Binder mutations at the surface of immunity protein Imm1

The target is the immunity protein Imm1 from Cyanobacteriota: MFISEFSVEDWQGNQNKGSVQPAREWQQIEIAINQLDGNHRTLVTLESEGETHMAIGGGEDKYLVYLTFDNEQFHYVVEPSNPNGDESLVVGGQVGIYPAKLCVDKDTAMKAAKTFAELGAMEKSVIWERDGVAEPV

The starting design is a 92-residue minibinder: MIITLRYRYEGHRVTIDIVLVPIPPGEDDDPNPPPLGEDDAYVYVYLYVDGELVLVYQLDFVVDAADPDQLKMLSRAVLARLPAAIIRAIRQ

Modelled complex:
Amino acid sequence: MFISEFSVEDWQGNQNKGSVQPAREWQQIEIAINQLDGNHRTLVTLESEGETHMAIGGGEDKYLVYLTFDNEQFHYVVEPSNPNGDESLVVGGQVGIYPAKLCVDKDTAMKAAKTFAELGAMEKSVIWERDGVAEPV
Amino acid sequence: MIITLRYRYEGHRVTIDIVLVPIPPGEDDDPNPPPLGEDDAYVYVYLYVDGELVLVYQLDFVVDAADPDQLKMLSRAVLARLPAAIIRAIRQ
Repeated sequence: MFISEFSVEDWQGNQNKGSVQPAREWQQIEIAINQLDGNHRTLVTLESEGETHMAIGGGEDKYLVYLTFDNEQFHYVVEPSNPNGDESLVVGGQVGIYPAKLCVDKDTAMKAAKTFAELGAMEKSVIWERDGVAEPV
Repeated sequence: MIITLRYRYEGHRVTIDIVLVPIPPGEDDDPNPPPLGEDDAYVYVYLYVDGELVLVYQLDFVVDAADPDQLKMLSRAVLARLPAAIIRAIRQ
């Protein structure tokens, strides 16, 4: 796998009892994303060397996904068919209001996560925006 | 302890200071808290855009400041929440 570690949450009241774990195979990440519930588990991160990482937040039927290689520019997976407006997500154990275009379904989140976890690449079958601007790739 | 993160948004330079404030022994503001560890801290986030402070907020949880895994997960949570923080700053 391209990624070396991943993190999962375990919210118990106002404390996160989650962990950072070695990433050995895709099935570990697939299970972690499937367990996102917008409550006790609201964020999964996929970690690599340097500042390269992906975050998958939310759960149930709505997910926020970003990828960064440098902690300066962030690439977001988008669903352009979502109407203008905002949606509620629980990310990092707290509710927030997010642009509806950033709230993607589980299949889209899984595709983006798998390509990054295995190859360190941006999945070509989903749509990406960088800093609010559509990417040509 | 201060964790500083840097990020770009629509051509702007964004700086985030995550400030960990130790919880003094014997001070307990939560009527029914989980037991607190000795290195537990409250978390405040300061959001700067092009050097100007635009948002300050407290996260609604406690972190173990001595645990590097918790600090990493905290920094990731703050980054993942940035779109929500930006909307909140615009709407205030």

The site combines strands of Imm1 with the loops around them. The binder's helix lays L79, A80, P83, A84 and I87 against a largely hydrophobic surface that includes target Y66, F74, Y76 and Y98, while binder R76 and R91 form salt bridges with target E47 and D86. Binder loops add backbone hydrogen bonds to target N14 and E72. All structures and outcomes here are computed predictions, untested in the laboratory.

Each variant is compared with the parent, the best design up to that point.

1. D69F puts an aromatic ring in place of a helix aspartate that rests against target V20. Predicted binding is about the same, and the mutation is set aside. The ring spreads over target N16, G18, S19 and V20, while binder M73 trades contact with target G18 for L43. Covering more surface does not necessarily improve a design.

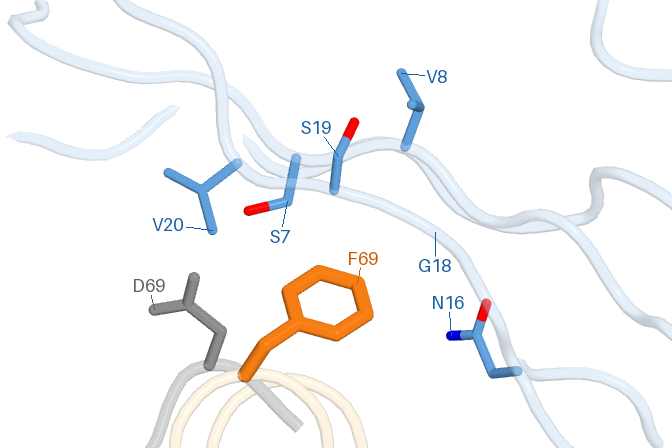
D69F is shown with the old side chain in gray, the new one in orange, and target residues including N16, G18, S19 and V20 in blue. Throughout, dashed lines are the polar contacts of just the one model drawn; the description keeps to bonds found in a majority of the models.

2. P33N changes a loop proline that has no lasting contact with the target. The variant is predicted to bind more tightly and becomes the parent. N33 lies against target N14 and hydrogen-bonds to its backbone. Next door, binder P34 now meets target Q12 and K17 and makes a backbone hydrogen bond to Q15. The amide, which can donate hydrogen bonds where proline cannot, probably helps fasten the two loops together.

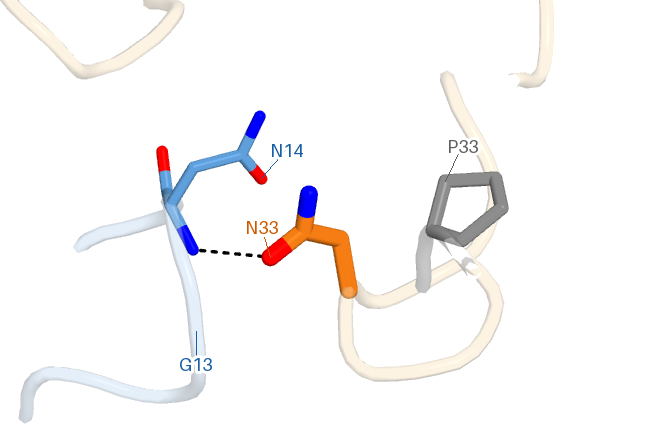
P33N is shown beside target G13 and N14.

3. R8V replaces a loop arginine whose backbone hydrogen-bonds to that of target E72. This is expected neither to help nor to hurt, so R8 stays. Valine makes the same bond, which needs no particular side chain, and binder E10 gains contact with target D131.

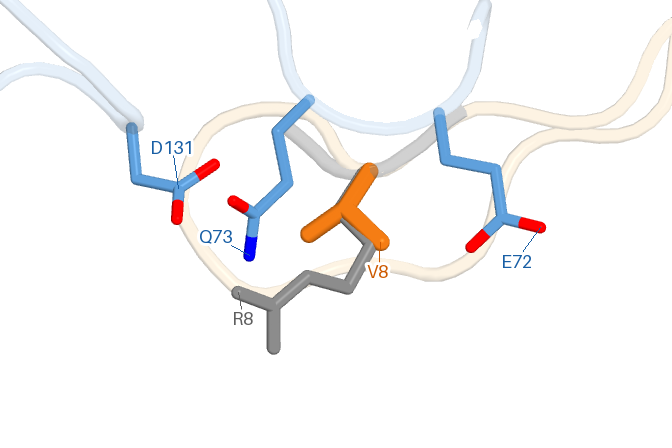
R8V is shown with target E72, Q73 and D131.

4. R81Q shortens a helix residue that touches target V91, G92 and Q94 and hydrogen-bonds to the backbone of V91 and G92. The mutation is expected to help and is carried forward. Glutamine keeps those hydrogen bonds, while binder L59 and F61 gain contact with target Q94 and the backbone of binder D60 bonds to it. A smaller, neutral side chain may satisfy the target backbone while letting the binder loop settle around Q94.

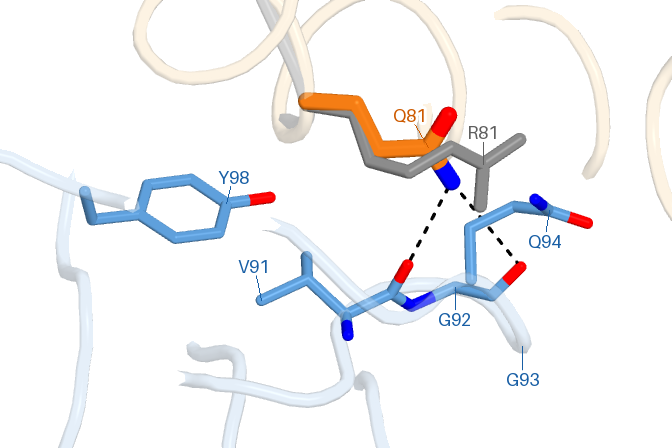
R81Q is shown among target V91, G92, G93, Q94 and Y98.

5. Q81V exchanges that glutamine, with its bonds to the backbone of target V91 and G92, for a small branched hydrocarbon. The result is expected to be a weaker binder, and the parent keeps Q81. Valine still touches V91, but its side chain cannot hydrogen-bond, and binder D60 loses its backbone bond to target Q94. The lost polar contacts likely outweigh a new salt bridge between binder K72 and target E5.

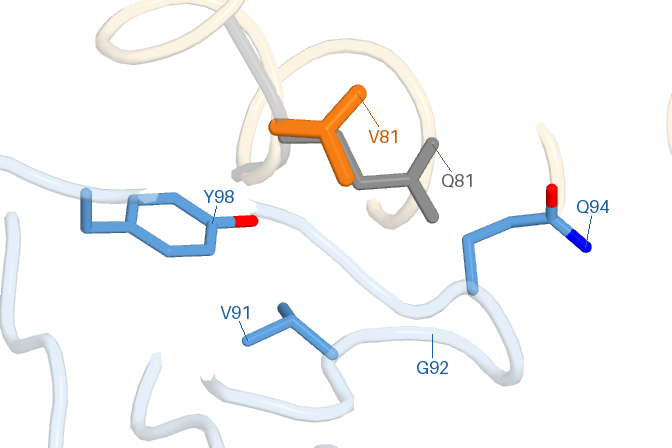
Q81V is shown with target V91, G92, Q94 and Y98.

6. Q81L substitutes a longer hydrocarbon for the same glutamine, which sits against target V91 and Q94. This variant is predicted to bind more weakly and is dropped. Leucine reaches Q94, but the bonds to the target backbone disappear, as do those from binder D60 to Q94. Since leucine is close to glutamine in size, the missing amide is the likely cause.

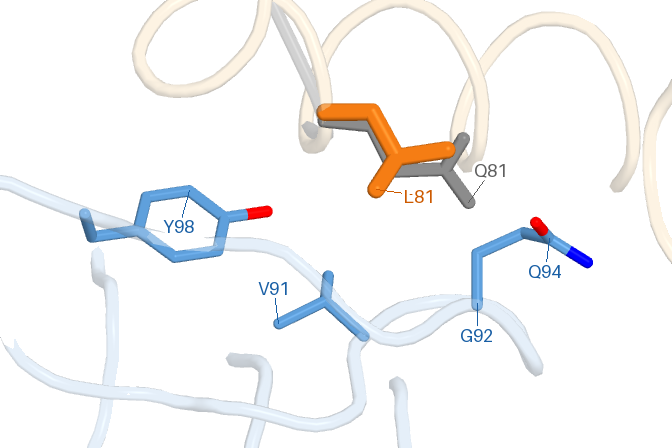
Q81L is shown near target V91, G92, Q94 and Y98.

7. Y7P places proline at a loop position where tyrosine leans on target F74. Tighter binding is predicted, making this the new parent. Proline still touches F74. Elsewhere, binder R13 gains a salt bridge with target E72, while binder K72 loses one with target E47. The loop may sit more comfortably without tyrosine, but this exchange of contacts does not clearly explain the gain.

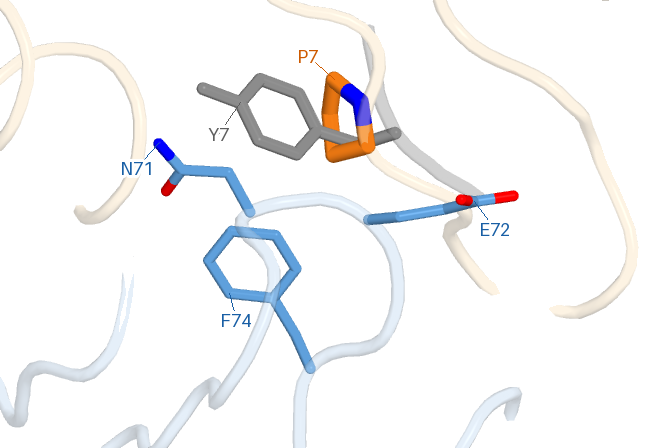
Y7P is shown beside target N71, E72 and F74.

8. D28I turns a loop aspartate with no persistent target contact into a hydrophobic residue. Little change in binding is expected, and the parent stands. Isoleucine finds no regular partner either, suggesting that this position contributes little to the interface.

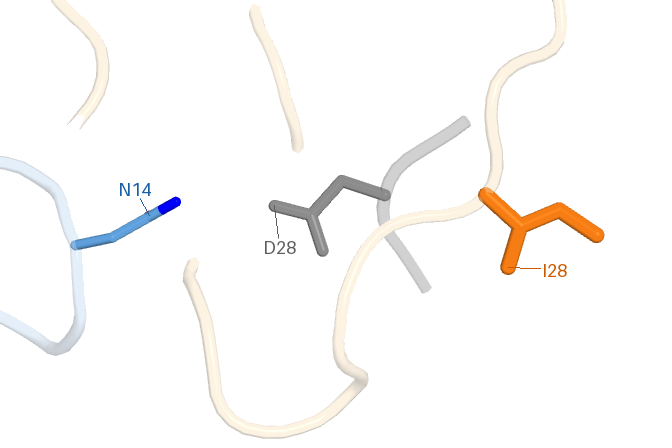
D28I is shown with target N14.

9. L36V trims a loop leucine that only grazes target Q15. The variant is predicted to bind about as well as the parent and is not kept. Valine brushes Q15 just as lightly, so there is probably little here to gain or lose by shortening the side chain.

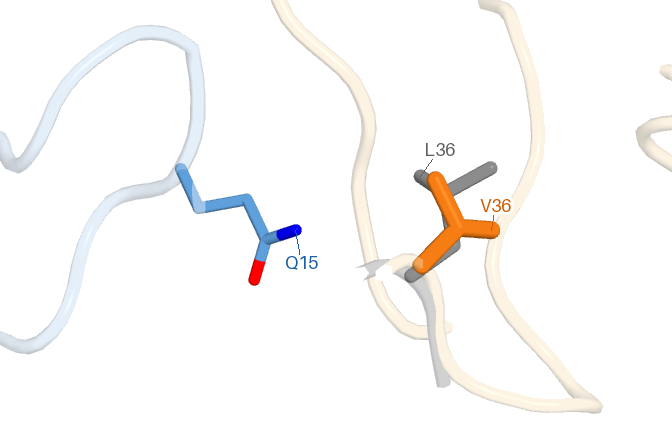
L36V is shown near target Q15.

10. Q70S shortens a helix glutamine in marginal contact with target N16. The predicted effect is negligible, so Q70 remains. Serine has no sustained contact with the target, which implies that the original one is worth little.

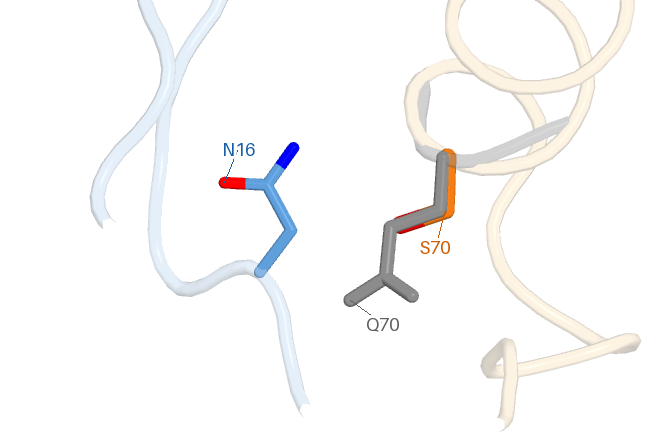
Q70S is shown with target N16.

11. E10I removes the charge from a loop residue at the fringe of target K101, D131 and G132. Binding is expected to stay level, and the parent is retained. I10 rests on G132, the backbones of binder I10 and G11 hydrogen-bond to D131, and binder R8 forms a salt bridge with it. These target residues lie in a loop near the chain's end, where flexibility may make added contacts less valuable.

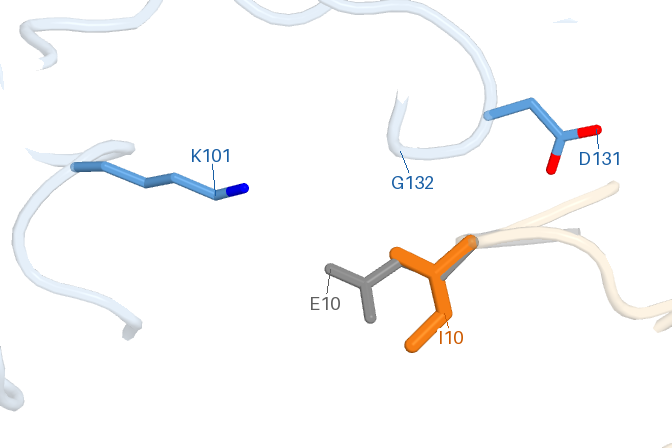
E10I is shown alongside target K101, D131 and G132.

12. P7F returns an aromatic ring to the position where proline touches target F74. The prediction is for similar binding, and P7 stays. Phenylalanine contacts both target E72 and F74. Because it does as well as proline, the benefit of Y7P is hard to assign to rigidity or smaller size. The tyrosine hydroxyl may be the liability, though the contacts do not show why.

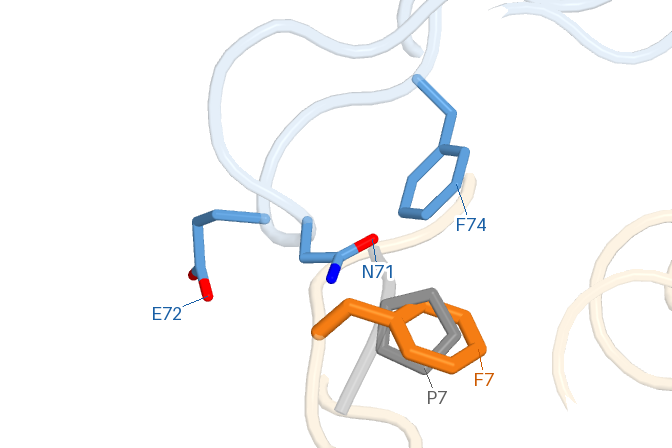
P7F is shown beside target N71, E72 and F74.

13. A80I enlarges a helix alanine that sits against target Y66. It is expected to make no real difference and is left out. Isoleucine reaches target L43, A55, L64 and V91 as well as Y66, but binder Q81 loses its packing against V91, and binder F61 leaves target G93. The hydrophobic patch seems to accept extra bulk at some cost to neighboring contacts.

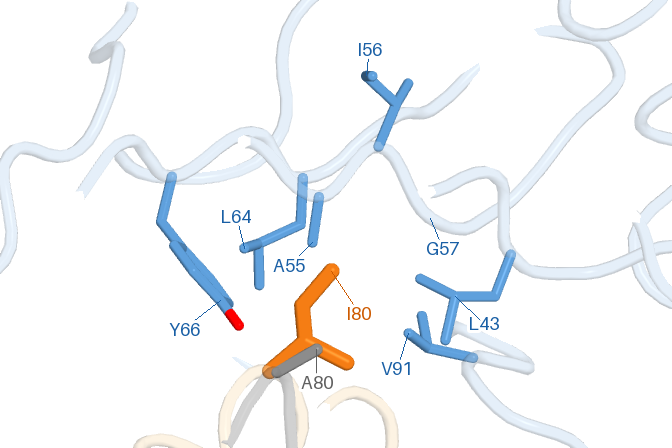
A80I is shown among target residues including L43, A55, L64, Y66 and V91.

14. R6H alters a loop arginine that only skims target N71 and E72. Predicted affinity hardly moves, so the parent keeps R6. Histidine stays equally peripheral, and a new contact between binder R8 and target D131 brings no apparent benefit.

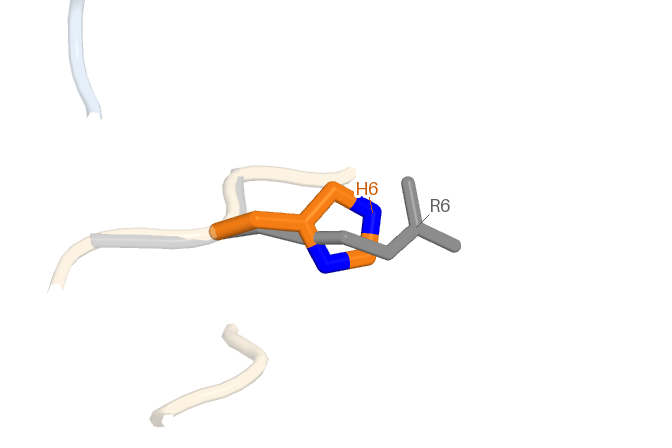
R6H is shown with no target residue close enough to be drawn.

15. R8E reverses the charge of an arginine that, in this parent, has both a backbone hydrogen bond and a salt bridge with target E72. The variant is expected to be a comparable binder and is not adopted. The backbone bond survives, although E8 lies near the like charges of target E72 and D131, and binder R13 also loses its bridge to E72. Together with R8V, this suggests that the backbone matters more here than the charge.

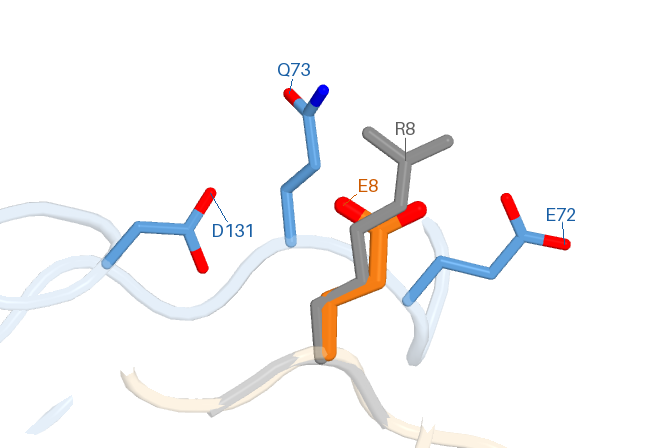
R8E is shown with target E72, Q73 and D131.

16. M73R introduces a charge where a helix methionine lies against target S7 and V20. No appreciable shift in binding is predicted, and M73 is kept. Arginine holds on to S7 but gives up V20, while binder K72 regains its salt bridge with target E47. The gains and losses may roughly cancel.

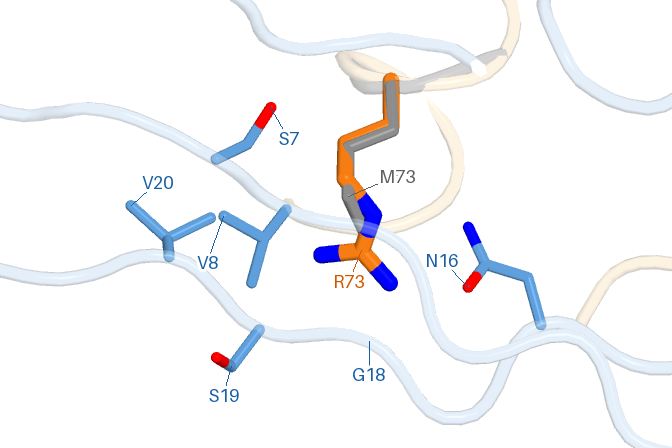
M73R is shown near target residues including S7, N16, G18 and V20.

17. M73W replaces the same methionine, next to target S7 and V20, with a bulky indole. Binding is predicted to match that of the parent, which stays in place. Tryptophan hydrogen-bonds to target E9 and touches W11, N16 and G92. However, binder R76 loses its hydrogen bond to target H53, and binder A77 loses contact with G92. The position appears to accommodate quite different side chains by exchanging contacts.

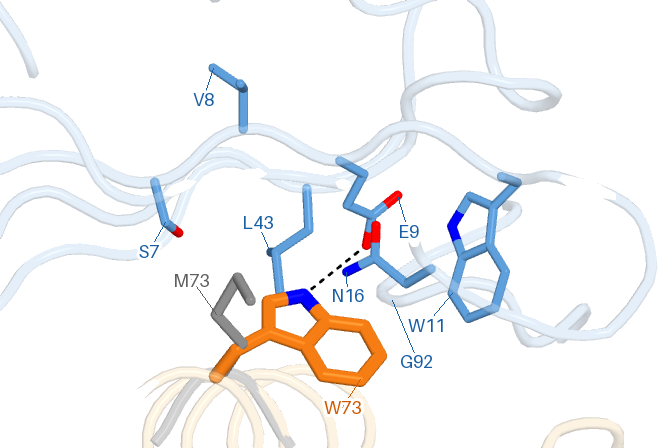
M73W is shown among target residues including E9, W11, N16 and G92.

18. F61V shrinks a loop phenylalanine that contacts target W11, N14 and G93. The mutation is expected to be roughly neutral and is not carried forward. Valine retains only W11, and binder V62 gains contact with N14, while hydrogen bonds from binder P35 to target Q15 and from binder D60 to target Q94 drop out. A smaller hydrophobic group against W11 may suffice, though the contacts do not explain why the losses cost so little.

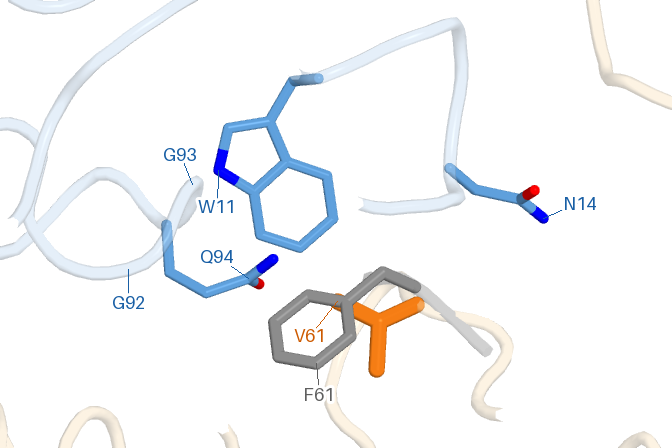
F61V is shown with target W11, N14, G92, G93 and Q94.

The best design combines Y7P, P33N and R81Q, has a confidently modelled interface, and is predicted to bind far more tightly than the start: MIITLRPRYEGHRVTIDIVLVPIPPGEDDDPNNPPLGEDDAYVYVYLYVDGELVLVYQLDFVVDAADPDQLKMLSRAVLAQLPAAIIRAIRQ

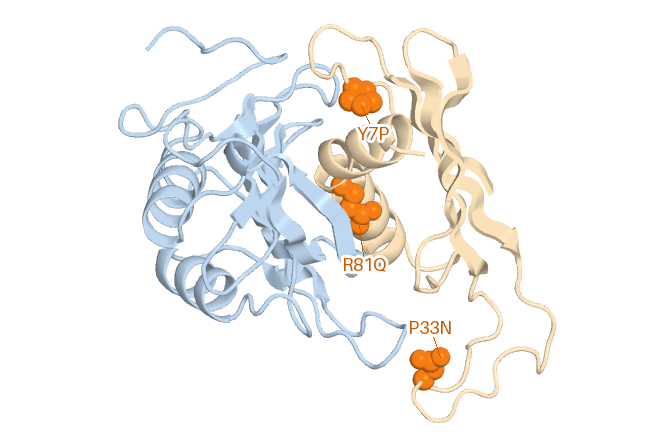
The final complex is shown with the target in pale blue, the binder in pale orange, and the side chains that differ from the start as orange spheres.

Against Imm1, the predictions favor a helix with a hydrophobic face, flanked by loops that hydrogen-bond to the target. Binder L79, A80, P83, A84 and I87 cover the surface around target Y66, F74, Y76 and Y98, and binder R76 and R91 pair with target E47 and D86. Of these positions only 80 is varied, accepting alanine or isoleucine, so the case for the others rests on their modelled contacts.

The clearest predicted preferences are for neutral amides that reach the target backbone: asparagine at binder position 33 for target N14, and glutamine at 81 for target V91. At position 7, proline or phenylalanine serves against target F74. The choices to avoid are tyrosine at 7, proline at 33, and arginine, valine or leucine at 81. Binder position 8 keeps its backbone bond to target E72 with a positive, neutral or negative side chain, and position 61 accepts a smaller hydrophobic residue. Extra bulk at 69, 73 or 80 reaches more of the target without any expected gain in binding.